# Substitutions in a minibinder against FAD assembly factor SdhE

The target was FAD assembly factor SdhE from Gammaproteobacteria.

Target sequence: MTDSTPASERQRLAWQCRRGLLELDHLFSRFLELGYDDLDAAGRVAFQRLLGEQDQVLNDWFMMGVEAPDTEIAALVERILAVVSVQRD

Starting binder sequence: PMARTWRRIYERLRRAVRGLPEAHQRLLDRLERIVRRMEAGEEDAARLNREIDATASEGFDLSRAEAPHVLPEFRRIVLEEFEAEAAQ

Predicted complex (target, then binder):
């Protein structure tokens, strides 16, 4: 029935999206704004799990083209890049 | 419950910024004023949360420029308190 994200949960996610590397900070904060609500429950869990990774691992996946070993995470990386990136094609 | 959570966050952040320059102290002063408004019930919660988000964004920008080593600590404090609230 109810599918709204509680304000406290959304605020917690926003803080998880803040990173020391500015490009990751922008990427995740934009995805939280633009694509998170379109994820199903499993996708939302996967996103929160992805946010638990270290900045250098995330930089490898998002900026350096390293493929994540988990297929659900790898698909999510592609989805995040597609939703947020406009400087590419 | 959010007011009490943010009061605890504010108190921990105030301790964490001891010794940092005046700009960090002024951001914490602003955060406390927002927390007081939450506690008083005088404002729309969505507006207060937006003011917190703006203050947090300025705090991250300032810290990246002037004291990047504190960013993991600030993030950890906030997330720990949110986790403690959710566990109740």
């Amino acid at each position: 029935m109810t599918d709204s994200t509680p304000a406290s949960e959304r605020q917690r996610l926003a803080w998880q999206c803040r990173r020391g590397l500015l490009e990751l900070d922008h990427l995740f904060s934009r995805f939280l704004e633009l694509g998170y609500d379109d994820l199903d429950a499993a996708g939302r869990v996967a996103f929160q799990r992805l946010l638990g990774e270290q900045d250098q691992v995330l930089n490898d996946w998002f900026m350096m083209g390293v493929e994540a070993p988990d297929t659900e995470i790898a698909a999510l990386v592609e989805r995040i890049l597609a939703v947020v990136s406009v400087q590419r094609d | 419950p959010m007011a009490r959570t943010w009061r605890r966050i504010y108190e921990r952040l105030r301790r964490a910024v001891r010794g940092l320059p005046e700009a960090h102290q002024r951001l914490l002063d602003r955060l406390e004023r927002i927390v007081r408004r939450m506690e008083a019930g005088e404002e729309d919660a969505a507006r207060l949360n937006r003011e917190i988000d703006a203050t947090a964004s300025e705090g991250f920008d300032l810290s990246r420029a002037e004291a990047p080593h504190v960013l993991p600590e600030f993030r950890r404090i906030v997330l720990e308190e949110f986790e403690a609230e959710a566990a109740q």

All structures and binding effects described here were computed, not measured experimentally.

## M2I

The binder substitution M2I left predicted binding essentially unchanged, and the starting design remained the baseline. M2, in helix 1, had only grazed target S8 and Q11, and isoleucine made no lasting contact. Binder W6 also lost its hydrogen bond and packing with target Q11, suggesting that these interactions contributed little.

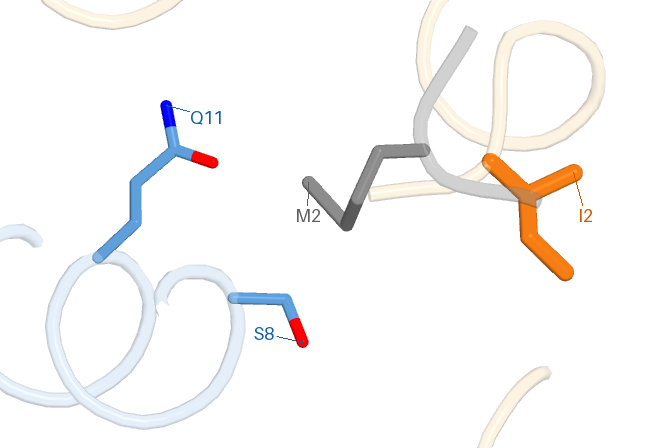
M2I near target S8 and Q11, with the old side chain in gray, the new one in orange and target residues in blue. In every panel, a dashed line is a polar contact in that particular model; a bond that most other predictions lack is treated as absent in the text.

## M2G/I52E/L79V/F82P

M2G/I52E/L79V/F82P ranked far worse than the baseline, and no reliable binding mode emerged. Binder M2 and I52 had been peripheral, but in helix 4, L79 had rested against target W15 and Q16, and F82 against target Q11, R12 and W15. Valine shortens a nonpolar side chain, while proline removes the aromatic ring and can distort a helix. Either could have been responsible.

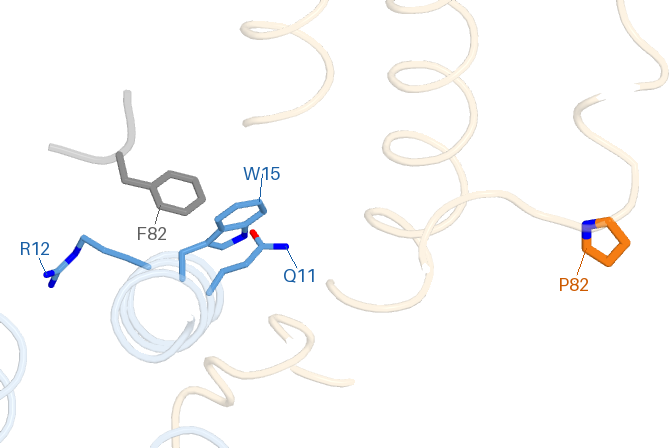
F82P, overlaid on the earlier pose, with target Q11, R12 and W15.

## R64E/F74A

R64E/F74A was computed to be strongly unfavorable. Binder R64, in helix 3, had formed a salt bridge with target D25, hydrogen-bonded to the backbone of target R19 and lain against target L22. Glutamate would probably be repelled by that aspartate. Binder F74, in helix 4, had only brushed target W15, although its ring may have supported the fold. The new complex was too uncertain to interpret.

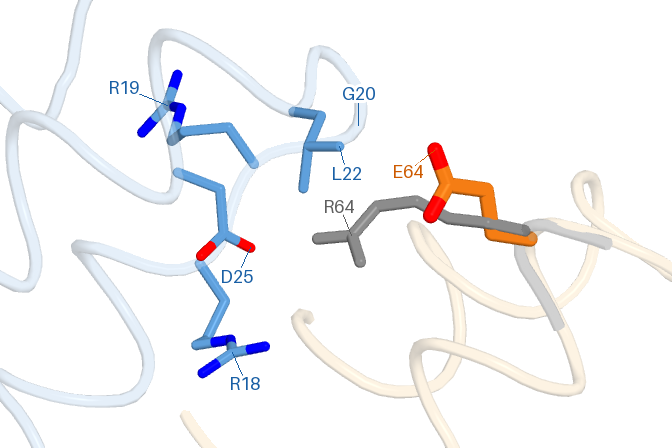
R64E, overlaid on the earlier pose, with target R18, R19, L22 and D25.

## F60V/R64K

Predicted binding was greatly reduced by F60V/R64K, and the binder could not be placed reliably. In helix 3, F60 had covered target W15 and R18, which the much smaller valine would struggle to do. Lysine retained the charge of binder R64 but lacked its branched hydrogen-bonding group. The two effects could not be separated.

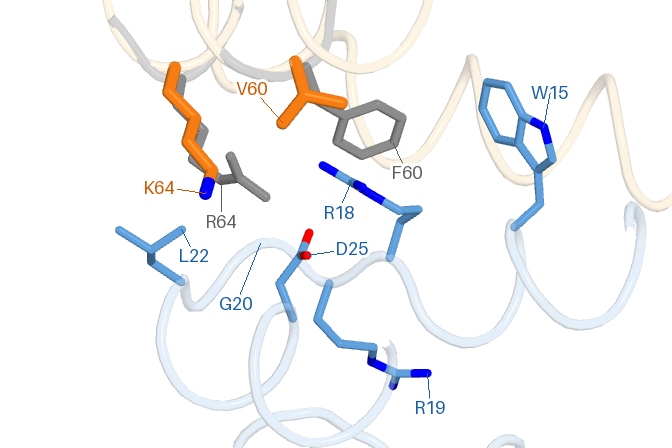
R64K and F60V, overlaid on the earlier pose, with target W15, R18, R19 and D25.

## G19H/E42R

G19H/E42R ranked better and became the baseline. Both positions lay in binder loops, without persistent target contact before or after. Elsewhere, binder D53 gained a hydrogen bond to target Q11, binder F60 reached target R19, and binder D61 formed a salt bridge with target R18, while binder W6 disengaged from target Q11. The substitutions may have favored helix 3 binding indirectly, but the contacts did not reveal how.

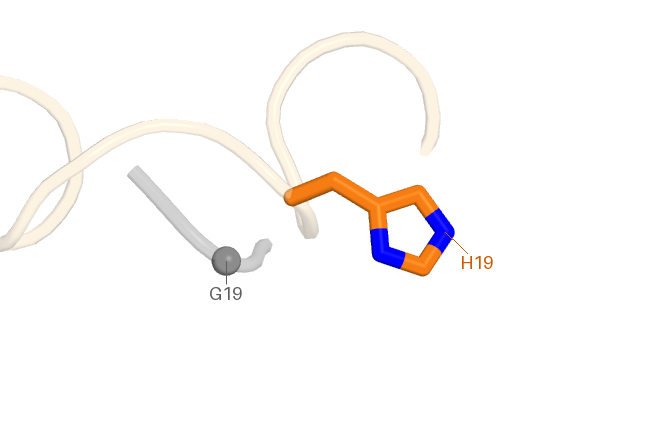
G19H, with no target residue close enough to be drawn.

## V78K

V78K was expected to reduce affinity sharply. In helix 4, V78 had sat against the indole ring of target W15, whereas the lysine design had no dependable bound arrangement. A long, charged side chain was probably a poor match for this nonpolar contact.

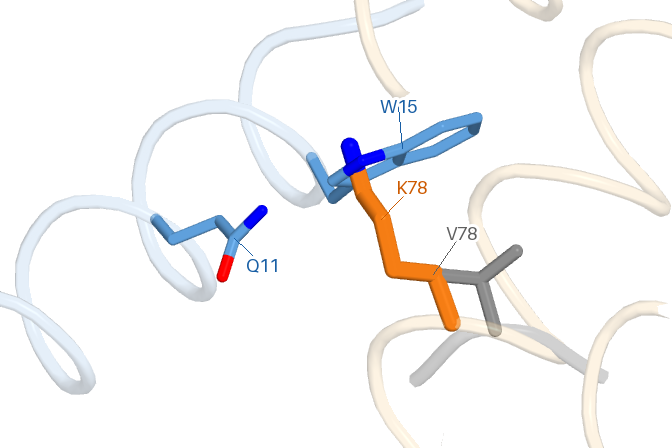
V78K, overlaid on the earlier pose, with target Q11 and W15.

## R64L/L79K

The R64L/L79K design ranked far worse, with its placement left unresolved. Leucine at binder position 64 could reproduce neither the salt bridge to target D25 nor the hydrogen bonds to the backbone of target R19 and G20. L79K introduced a charge where leucine had met target W15 and Q16. Both exchanges plausibly mismatched the local chemistry.

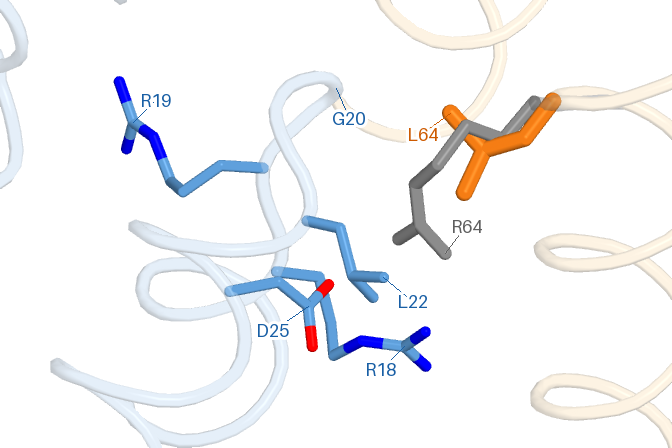
R64L, overlaid on the earlier pose, with target R19, G20, L22 and D25.

## A16L

A16L greatly improved predicted binding and was carried forward. Neither alanine nor leucine at this helix 1 position maintained contact with the target, although binder R75 gained a hydrogen bond to the backbone of target W15. The larger side chain may have steadied the binder's helices, but the interface contacts alone did not explain so large an effect.

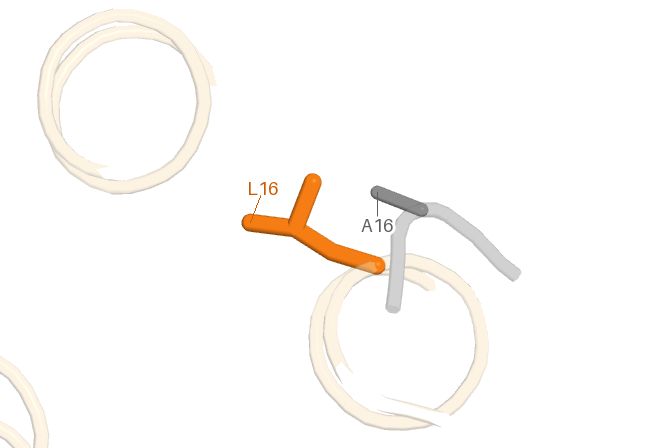
A16L, with no target residue near enough to be shown.

## N49T/F60W/D61S/E83K

N49T/F60W/D61S/E83K was computed to be unfavorable. Tryptophan kept the contacts of binder F60 and added packing with target G20 and a hydrogen bond to target D25. However, N49T gave up a hydrogen bond to target Q11, while D61S and E83K removed salt bridges to target R18 and R12, respectively. Binder R64 also lost its bond to the backbone of target R19. These polar losses may together have outweighed the additions.

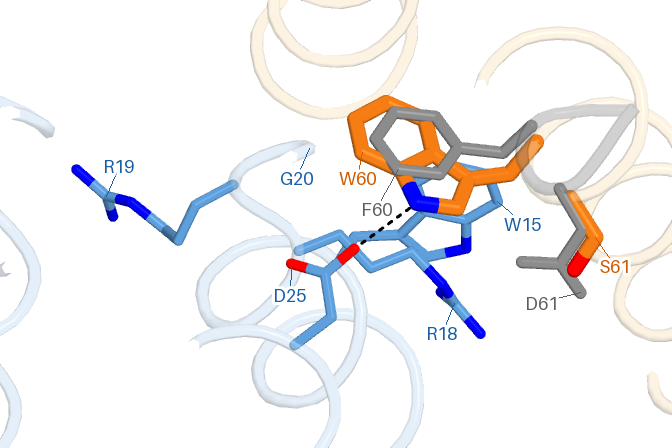
F60W and D61S with target W15, R18, R19, G20 and D25.

## R64Y/R75D/L79S/E83Y

A large loss of affinity was predicted for R64Y/R75D/L79S/E83Y, which yielded no well-defined complex. Binder R64 and E83 had paired with target D25 and R12, and tyrosine offered no equivalent charge. Binder R75 had donated hydrogen bonds to the target backbone at W15, Q16 and R18, which aspartate could not do, and L79S removed a nonpolar neighbor of target W15. No single cause could be assigned.

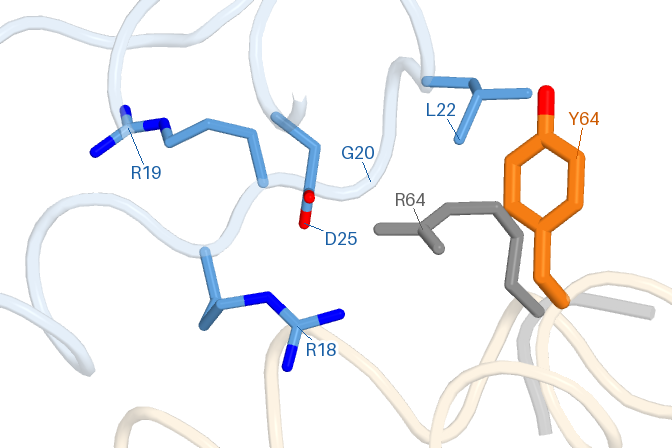
R64Y, overlaid on the earlier pose, with target R18, R19, L22 and D25.

## M2L/R75F

M2L/R75F ranked far below the baseline, and its binding geometry was uncertain. Phenylalanine had no donor to replace the bonds from binder R75, in helix 4, to the target backbone. Because binder M2 only skimmed target Q11 and had tolerated isoleucine, R75F was the likelier cause, though it was not tested alone.

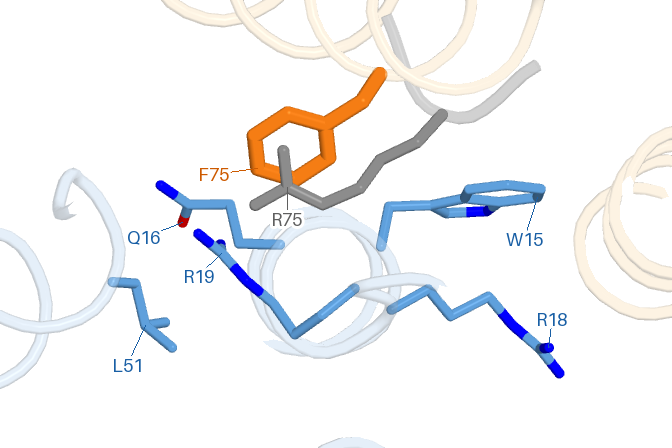
R75F with target W15, Q16, R18, R19 and L51.

## L31F/I34L/A56L/S63T

L31F/I34L/A56L/S63T was expected to enhance affinity and became the baseline. Of these binder positions, only 56, in helix 3, consistently touched the target, meeting W15 both before and after. Leucine may have covered that ring more fully, while positions 31 and 34 in helix 2 and 63 in helix 3 may have acted through the fold. The gain belonged to the set, and came although binder R75 lost its backbone bond to target W15 and its packing with target Q16.

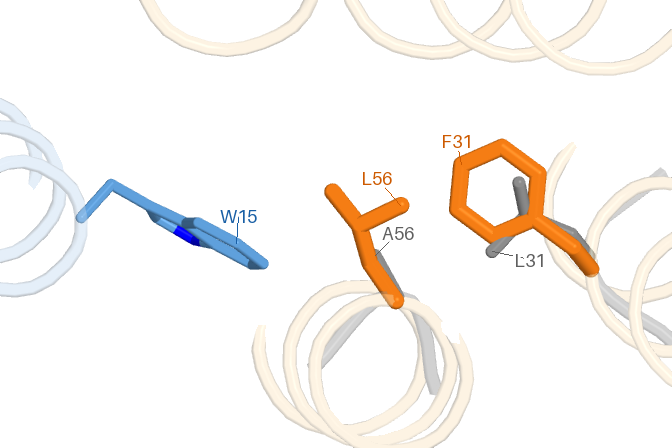
A56L and L31F with target W15.

## L56I/L71M/V78A/F82H

Predicted binding fell steeply with L56I/L71M/V78A/F82H. Binder positions 56, 78 and 82 all still met target W15, and methionine at 71 extended a contact with target G20 to R19. Yet binder N49 and D53 lost hydrogen bonds to target Q11 and W15, respectively, and binder F60 parted from target R19. Differently branched, smaller or more polar side chains probably fitted the target tryptophan less well despite remaining beside it.

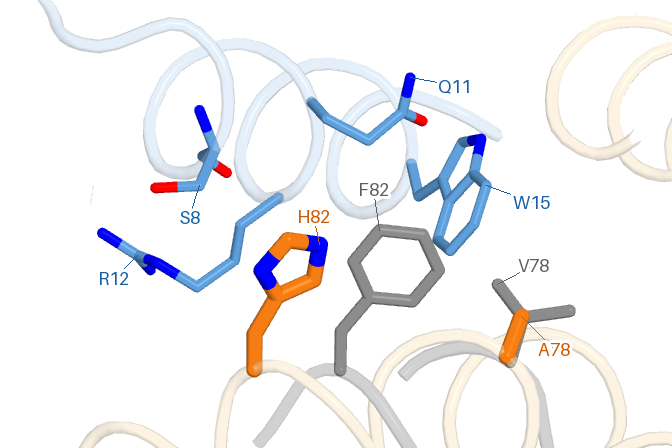
F82H and V78A with target S8, Q11, R12 and W15.

## D61M

D61M was computed to be highly unfavorable. The helix 3 aspartate had formed a salt bridge with target R18, whereas methionine found no stable partner. Binder R64 also lost its backbone bond to target R19 and its packing against target D25. The aspartate may therefore have helped position binder R64, perhaps by offsetting the nearby positive charge of target R18.

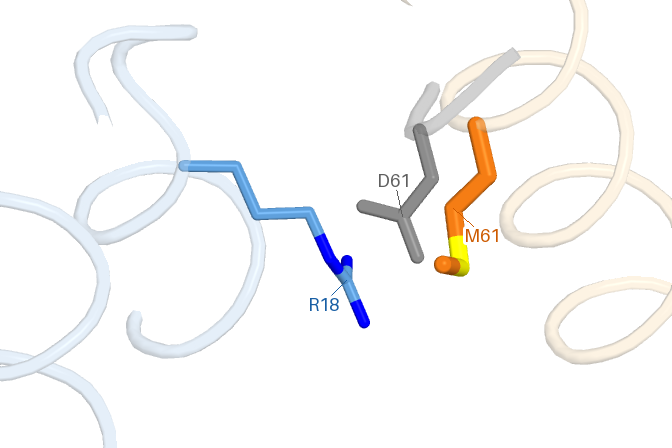
D61M with target R18.

## F60W

On its own, F60W ranked worse than the baseline. Tryptophan retained contact with target W15, R18 and R19, and again reached target G20 and hydrogen-bonded to target D25. However, the salt bridge from binder D61 to target R18 disappeared, as did the bond from binder R64 to the backbone of target R19. The larger ring seemed to gain contacts at its neighbors' expense.

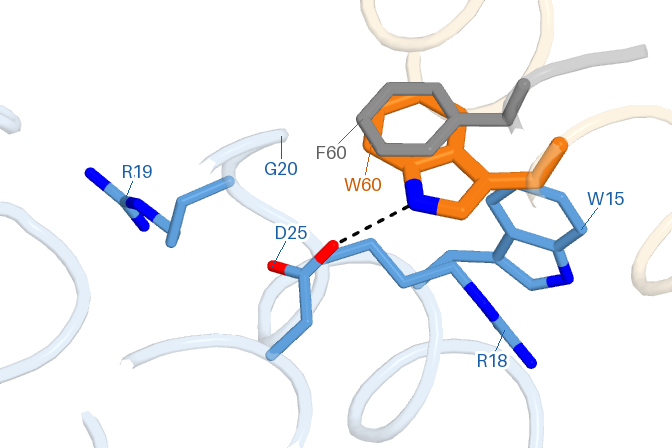
F60W with target W15, R18, R19, G20 and D25.

## F60S

F60S was expected to reduce affinity severely, and no trustworthy complex was obtained. A small, polar serine presumably could not replace the ring spanning target W15, R18 and R19. Together with the tryptophan and valine designs, this suggested a site suited to the size of phenylalanine.

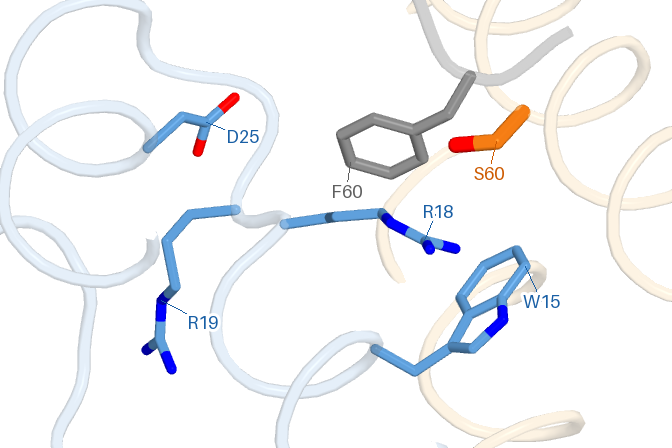
F60S with target W15, R18, R19 and D25.

## L34I/S57N/R75K/L79Q

L34I/S57N/R75K/L79Q reduced predicted binding and was not retained. Binder position 34 stayed out of contact, and S57N preserved a hydrogen bond to target R18. R75K kept the backbone bonds to target Q16 and R18 and added contacts with target W15 and Q16. By contrast, L79Q lost contact with target W15, and binder D53 lost its hydrogen bond to that residue. Poorer enclosure of the tryptophan was a plausible explanation, although no substitution was isolated.

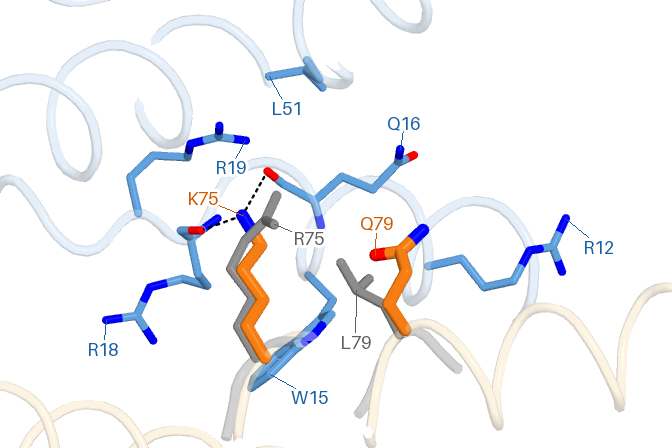
R75K and L79Q with target W15, Q16, R18 and R19.

## The accumulated substitutions

The best design carried A16L/G19H/L31F/I34L/E42R/A56L/S63T. It ranked far better than the starting binder, and its interface was predicted with confidence.

Final binder sequence: PMARTWRRIYERLRRLVRHLPEAHQRLLDRFERLVRRMEAGREDAARLNREIDATLSEGFDLTRAEAPHVLPEFRRIVLEEFEAEAAQ

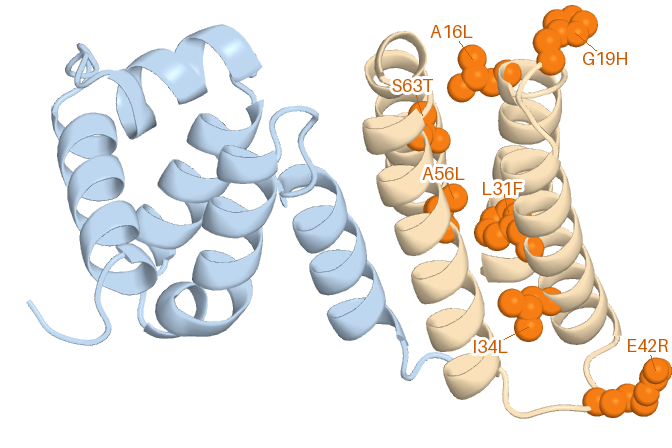
The final complex, with the target in pale blue, the binder in pale orange and side chains differing from the start as orange spheres.

## What the predictions favored against SdhE

The predictions favored a nonpolar enclosure for target W15, built from binder L56 and F60 in helix 3 and V78, L79 and F82 in helix 4, with binder L71 resting on target G20. Around it, binder D61, R64 and E83 complemented the charges of target R18, D25 and R12, respectively. Long, positively charged donors at binder positions 64 and 75, both arginine in the best design, engaged the target backbone. Short polar side chains completed the interface, with binder N49 and D53 bonding to target Q11, binder D53 also to target W15, and binder S57 to target R18.

Single substitutions argued against lysine at binder position 78, serine or tryptophan at 60, and replacing the acid at 61 with methionine. Combined substitutions suggested avoiding the loss of either arginine, or smaller or more polar residues at 79 and 82. Most retained substitutions lay outside the interface, so the predictions favored preserving its chemistry while varying the supporting helices and loops.